# Fitting a minibinder to an L7Ae-family protein

The target, a ribosomal protein L7Ae/L30e/S12e/Gadd45 domain-containing protein from Synergistota, posed a problem of mixed chemistry. Along one of its helices, hydrophobic side chains lay among acidic ones, with a strand, a loop and exposed arginines nearby. A binder had to cover the nonpolar surface while accommodating the charges around it.

Target sequence: MNDRLSGLLGIARKAGILFSGQDTVRAELRRGKRLLVILSGDHSRNVRSMIEGYRIRGICRVMVIGCLGREELGRLLSTGPTQIVGMPLENGLSEKIEKLLTEEVDRYEQDQGL

Starting minibinder, 64 residues: SLKELIKRLVIEEGLSVRAVFSFFRKLGPADRERRYQRYANPSASDALSPSDMAETIRRAIAAQ

The predicted pose of the binder on its target:
């Protein structure tokens, strides 16, 4: 997952549609931009609380990458520690990123069992 | 199926895969099936939406 995620996030960054950091993501959401919001596994409760209102209203969808802390997510983006990024939601790229999460569910079921 | 419900909780409710799996693993098989049936039967008096289930999971996480 990490290699595929890094590649897709890199494409979003080069296309100028990747928003990094709480203030930047909040500004886009306040403007009504529909985003896929991606959170590190160790994201703060303050960040989640800020995002949750927008998620409930359908303005964003939220993806938590539980296996990556902010240091690891930052390394994928070639930035300092990063707990939150955003990108346009109705986008083929965001759809591909969300598919990585559904594939993780399948792997967890096989490895962890229920 | 339970896997489909888990995918909805992760994608639509923004919960981590680990948190959702941990929640269901702590339940016994009968409790998992009962919760799934509440989701699968939305006309039942005890119906449980993905949003309701996500709130329960969030509370369980916070209690740890």
């Amino acid at each position: 997952m990490n290699d595929r995620l890094s590649g897709l996030l890199g494409i979003a960054r080069k296309a100028g549609i990747l928003f990094s950091g709480q203030d930047t993501v909040r500004a886009e959401l306040r403007r009504g931009k529909r985003l896929l919001v991606i959170l590190s596994g160790d994201h703060s409760r303050n960040v989640r609380s800020m995002i949750e209102g927008y998620r409930i209203r359908g303005i964003c969808r939220v993806m938590v990458i539980g296996c990556l802390g902010r240091e690891e997510l930052g390394r994928l983006l070639s930035t300092g520690p990063t707990q939150i990024v955003g990108m346009p939601l109705e986008n083929g790229l965001s759809e591909k990123i969300e598919k990585l999460l559904t594939e993780e569910v399948d792997r967890y079921e096989q490895d962890q069992g229920l | 199926s339970l896997k489909e419900l888990i995918k909805r909780l992760v994608i639509e409710e923004g919960l981590s895969v680990r948190a959702v799996f941990s929640f269901f693993r702590k339940l016994g098989p009968a409790d998992r099936e009962r919760r799934y049936q509440r989701y699968a039967n939305p006309s039942a008096s005890d119906a449980l939406s993905p949003s309701d289930m996500a709130e329960t999971i969030r509370r369980a996480i916070a209690a740890q």

All structures and outcomes here were model predictions, and experiments might show different effects on binding. Each trial was compared with the parent sequence, meaning the best design up to that point.

## 1. Lys3 to Ile

Lys3, in the binder's first helix, formed salt bridges with target Asp106 and Glu109 and packed against the latter. With Ile there, the design ranked better and became the parent sequence.

Ile3 still lay against Glu109, though the salt bridges were gone and binder Phe24 lost touch with target Leu114. Exposed ion pairs often contribute little in water, so a compact nonpolar side chain may have served better.

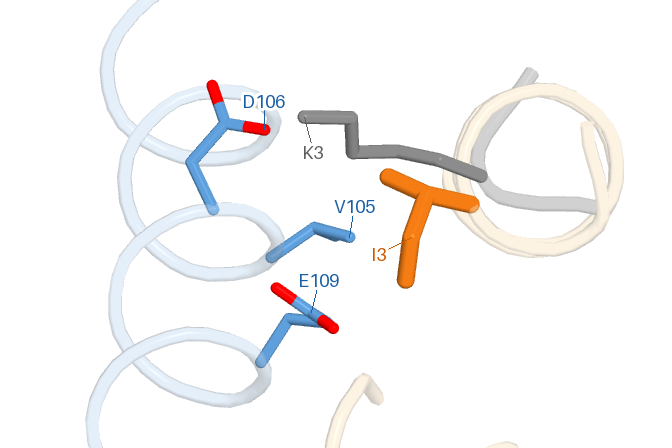
Lys3 to Ile near target Val105, Asp106 and Glu109, with the old side chain gray, the new one orange and target residues blue. Only one of the repeated predictions is pictured each time, with dashes for its possible hydrogen bonds; the description keeps to bonds found in a majority of the models.

## 2. Val10 to Asp

Binder Val10, also in the first helix, rested on target Leu101. The Asp variant ranked far worse.

No reliable binding pose emerged. Pressing a carboxylate against a leucine would strip away its water without supplying a polar partner, a likely cause.

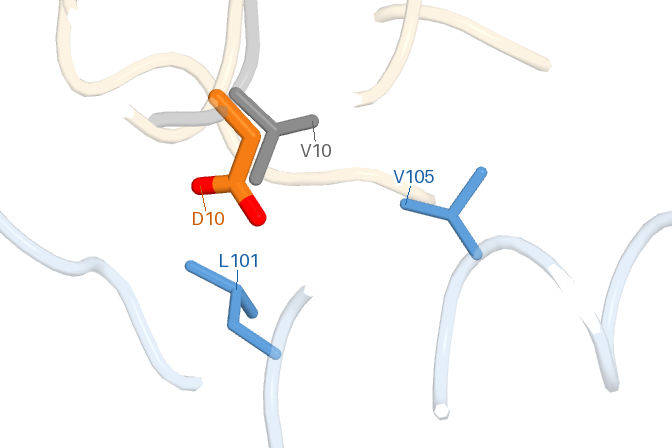
Val10 to Asp, overlaid on the earlier pose, beside target Leu101 and Val105.

## 3. Val17 to Trp

From the binder's second helix, Val17 touched target Glu104, Val105 and Tyr108. Substituting Trp made the design rank far worse.

The binder could not be placed with confidence. The large indole probably did not fit where valine had nestled against the target helix.

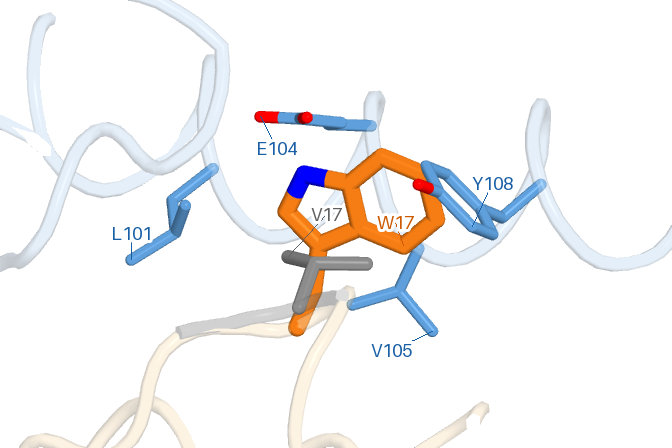
Val17 to Trp, overlaid on the earlier pose, with target Leu101, Glu104, Val105 and Tyr108.

## 4. Lys7 to Thr

Lys7, on the binder's first helix, lay across target Thr102 and Val105 and made a salt bridge with Asp106. Thr in its place ranked far worse.

The predicted pose became uncertain. Threonine is short and uncharged, so it presumably could neither cover that surface nor pair with the aspartate.

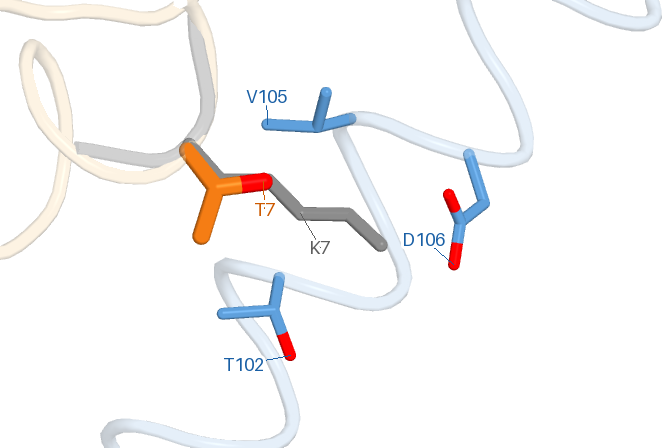
Lys7 to Thr, overlaid on the earlier pose, facing target Thr102, Val105 and Asp106.

## 5. Ile3 to Lys and Leu27 to Met

Binder Ile3 packed against target Glu109, while Leu27, in a binder loop, had no lasting target contact. Together the substitutions ranked worse.

Lys3 regained its salt bridges, binder Arg25 gained a hydrogen bond to the backbone of target Gln112, and Met27 stayed off the interface. The result agreed with the first trial's preference for Ile3, although Met27 may have contributed.

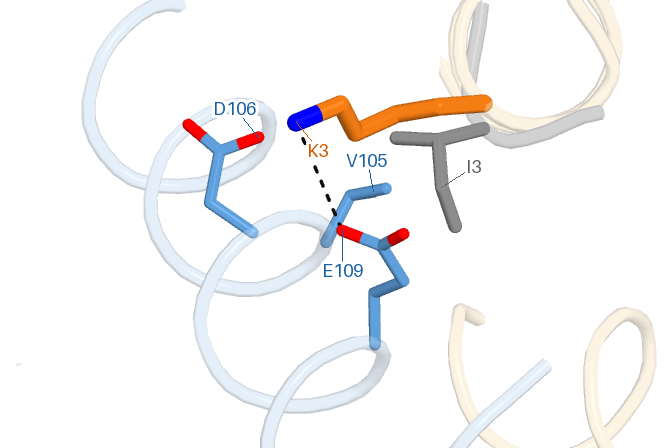
Ile3 to Lys beside target Val105, Asp106 and Glu109.

## 6. Lys7 to Arg

Binder Lys7, which spanned target Thr102 and Val105 to reach Asp106, was exchanged for Arg. The ranking was about the same, and the parent sequence was retained.

Arg7 kept the salt bridge and the Val105 contact but left Thr102, and neighboring contacts shuffled. Length and positive charge, common to both residues, seemed to be what mattered.

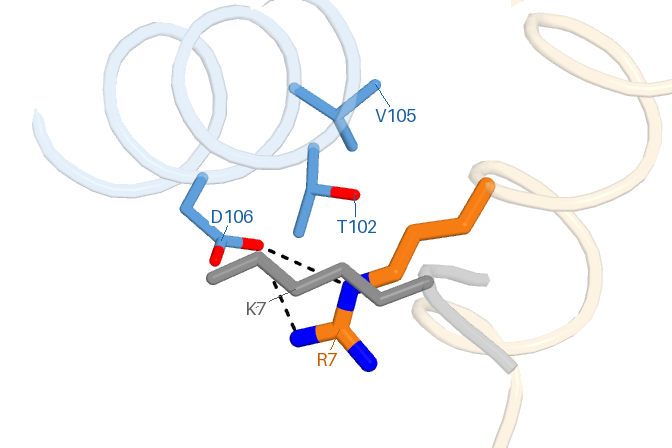
Lys7 to Arg with target Thr102, Val105 and Asp106.

## 7. Leu2 to Tyr and Phe21 to Ile

Near the binder's N-terminus, Leu2 touched target Leu114, while Phe21, in the second helix, packed against target Val105, Tyr108, Glu109 and Leu114. This pair ranked far worse.

No dependable pose was found. Isoleucine may have been unable to fill the space of the broad aromatic ring, but Tyr2 could also have been responsible.

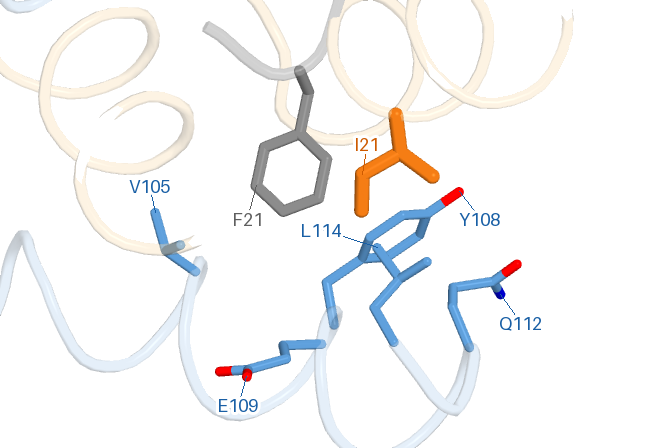
Phe21 to Ile among target Val105, Tyr108, Glu109, Gln112 and Leu114.

## 8. Ile11 to Val

Ile11, late in the binder's first helix, contacted target Arg61, Glu98, Leu101 and Thr102. The slightly smaller Val ranked better and was carried forward.

Val11 packed against target Met63 and Leu101, and its backbone hydrogen-bonded to that of target Val64. Binder Val10 moved from target Leu101 to Val105, and the backbone hydrogen bond to target Arg48 passed from binder Glu13 to Glu12. Removing a methyl group apparently let the helix settle against the target's strand.

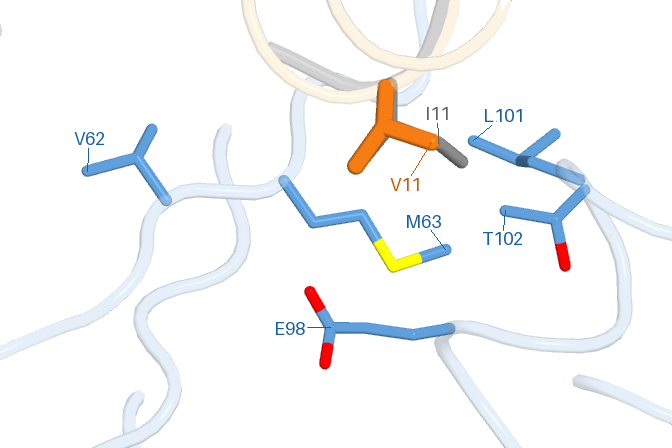
Ile11 to Val, with the old binder overlaid on the new pose, near target Val62, Met63, Glu98, Leu101 and Thr102.

## 9. Val11 to Ile and Asp52 to Glu

Binder Val11 met target Met63, Leu101 and the Val64 backbone, whereas Asp52, in the binder's fourth helix, had no persistent target contact. The combination ranked worse than the parent sequence.

Ile11 returned to target Glu98, Leu101 and Thr102, giving up the strand hydrogen bond, and Glu52 remained away from the target. This reversal of the previous trial made position 11 the likelier cause.

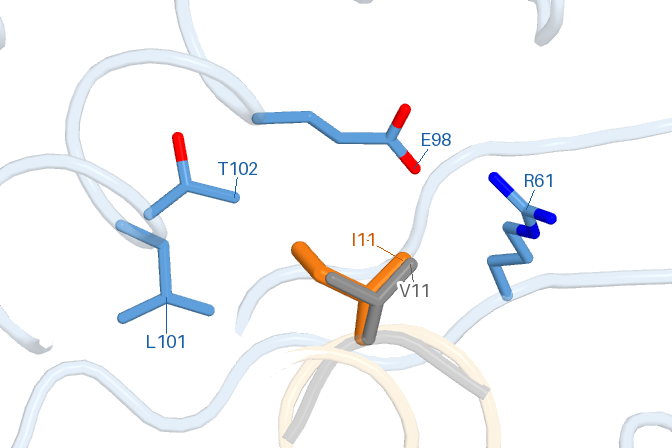
Val11 to Ile, with the old binder overlaid on the new pose, near target Arg61, Glu98, Leu101 and Thr102.

## 10. Arg18 to Ala

Arg18, in the binder's second helix, leaned on target Tyr108. Trimming it to Ala left the ranking essentially unchanged, and the substitution was not kept.

Ala18 still touched Tyr108, suggesting that the arginine's long, charged end had added little.

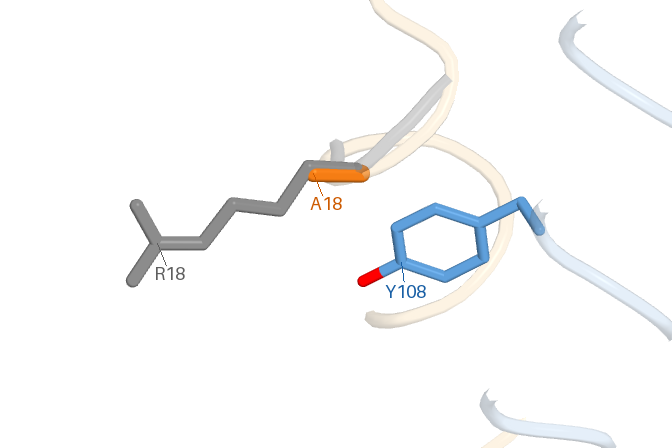
Arg18 to Ala against target Tyr108.

## 11. Lys7 to Ser

Binder Lys7 still packed along target Thr102 and Val105 and paired with Asp106. The design with Ser ranked far worse.

Its placement on the target was unresolved. Like threonine, serine lacks reach and charge, so a small hydroxyl side chain probably could replace neither role.

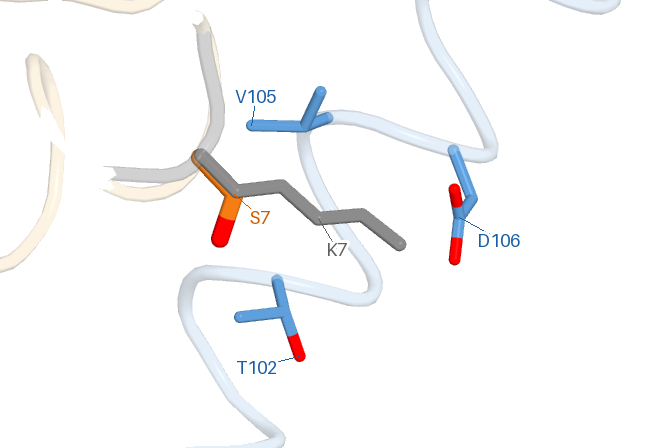
Lys7 to Ser, overlaid on the earlier pose, with target Thr102, Val105 and Asp106.

## 12. Lys7 to Thr

This substitution was now made in the parent sequence carrying Val11, where binder Lys7 had the same hold on target Thr102, Val105 and Asp106. It ranked far worse.

Again no trustworthy pose appeared. The helix's new seating had evidently not relieved the need for a long, basic residue.

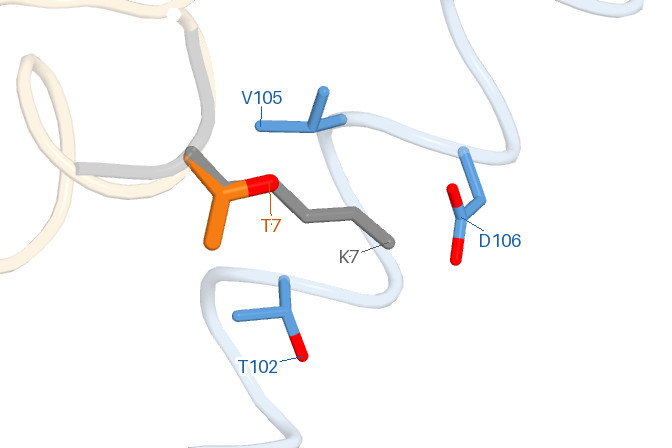
Lys7 to Thr, overlaid on the earlier pose, opposite target Thr102, Val105 and Asp106.

## 13. Val11 to Phe and Val17 to Pro

Binder Val11 engaged target Met63, Val64 and Leu101, and binder Val17 sat against target Glu104, Val105 and Tyr108. Changing both gave a design that ranked far worse.

Phe11 kept valine's contacts and added target Thr102 and Val105, but Pro17 touched only Tyr108. Binder Ile6 lost contact with target Val105, and binder Glu13 lost its salt bridge to target Arg48. Phenylalanine's bulk or proline's constrained backbone could have disturbed the fit, and their effects could not be separated.

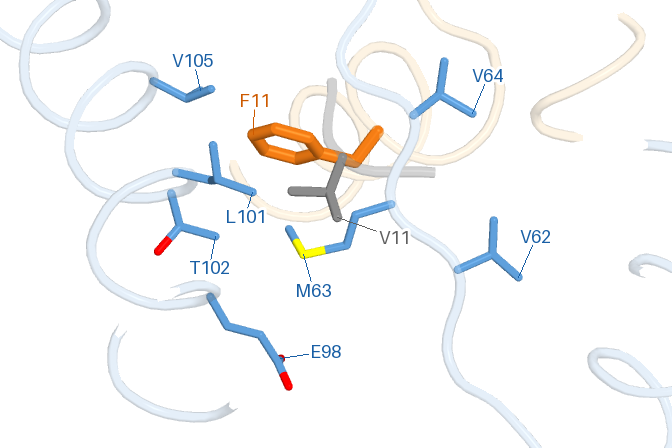
Val11 to Phe amid target Val62, Met63, Val64, Glu98, Leu101, Thr102 and Val105.

## 14. Glu12 to Trp and Glu13 to Met

At the end of the binder's first helix, Glu12 hydrogen-bonded through its backbone to target Arg48, and Glu13 formed a salt bridge with it. The double substitution ranked far worse.

No convincing pose remained. Replacing acids with hydrophobic residues plausibly spoiled the match to this basic patch, though neither change was tested alone.

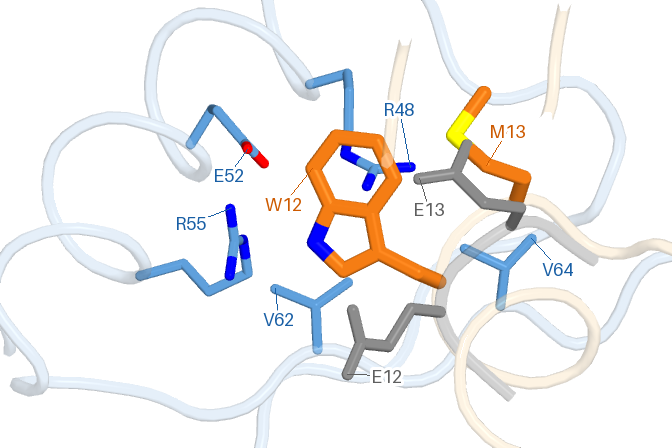
Glu12 to Trp and Glu13 to Met, overlaid on the earlier pose, near target Arg48, Glu52, Arg55, Val62 and Val64.

## 15. Arg35 to Gln

Arg35, in the binder's third helix, made no consistent contact with the target. Gln ranked about level with it, so the parent sequence stood.

Gln35 was likewise clear of the interface, which probably explained the indifference.

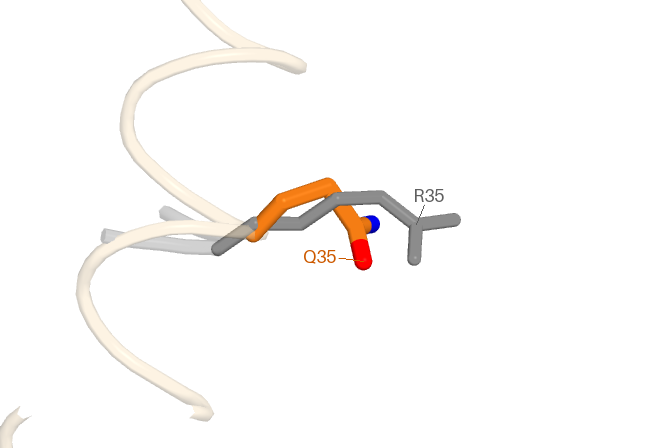
Arg35 to Gln, with no target residue close enough to be drawn.

## 16. Glu12 to Ile and Val17 to Leu

The backbone of binder Glu12 bonded to target Arg48, while binder Val17 fitted against target Glu104, Val105 and Tyr108. Far worse was how this variant ranked.

The complex could not be modelled confidently. Leucine may have crowded position 17, as tryptophan seemed to, or losing an acid near the target's arginines may have hurt.

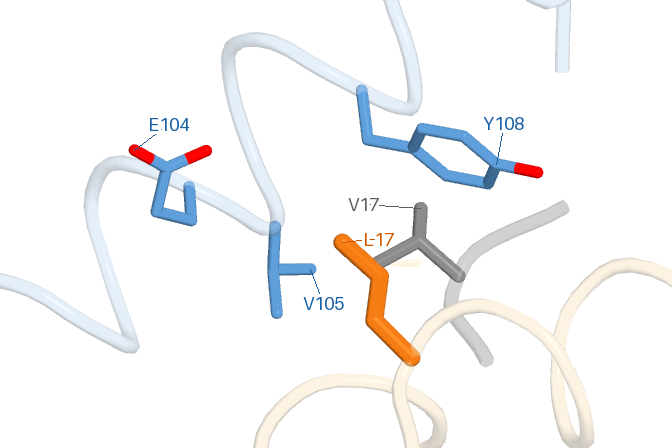
Val17 to Leu beside target Glu104, Val105 and Tyr108.

## 17. Arg18 to Ala and Arg25 to Tyr

In the binder's second helix, Arg18 touched target Tyr108, and Arg25 hydrogen-bonded to the backbone of target Gly113. The pair ranked better, and both were adopted.

Ala18 maintained its contact, and Tyr25 packed against target Leu114. Binder Leu2 left that leucine, while binder Ile3 gained target Val105. Because Ala18 alone had made no real difference, Tyr25 likely supplied the gain, perhaps by covering the loop's leucine with its ring.

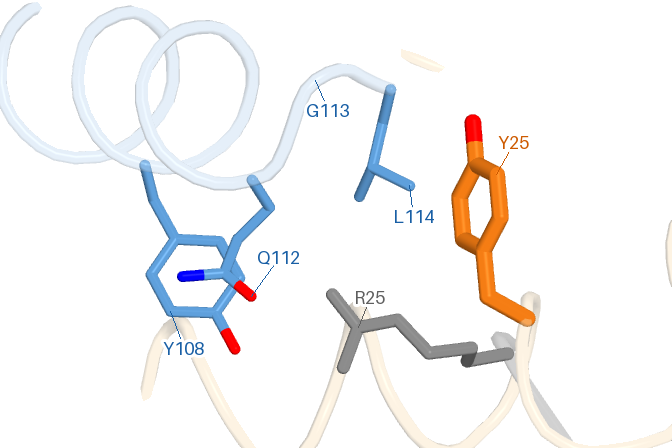
Arg25 to Tyr near target Tyr108, Gln112, Gly113 and Leu114.

## What this target wanted from a binder

The best design carried Ile3, Val11, Ala18 and Tyr25. It ranked far better than the starting minibinder, and its interface was predicted with confidence.

Final sequence: SLIELIKRLVVEEGLSVAAVFSFFYKLGPADRERRYQRYANPSASDALSPSDMAETIRRAIAAQ

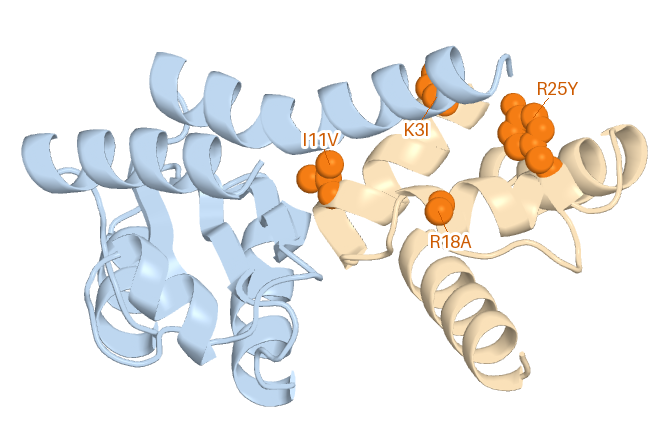
The final complex, with the target pale blue, the binder pale orange and side chains that differ from the start as orange spheres.

The predictions favored a close-fitting nonpolar face centered on target Val105, built from binder Ile3, Ile6, Val10, Val17 and Phe21. Valine suited binder position 11, allowing a backbone hydrogen bond to the target's strand. Tyrosine at binder position 25 covered target Leu114, and alanine sufficed at position 18.

Charge was favored selectively. Binder position 7 needed a long, basic side chain, Lys or Arg, to reach target Asp106, whereas position 3 did better without its salt bridges. Glutamates at binder positions 12 and 13, facing target Arg48, appeared worth keeping.

The predictions argued against an acid at binder position 10, short polar residues at 7 and a bulky ring at 17. Replacing Phe21, putting Phe at 11, or putting Pro or Leu at 17 also looked risky, though these were seen only in combinations.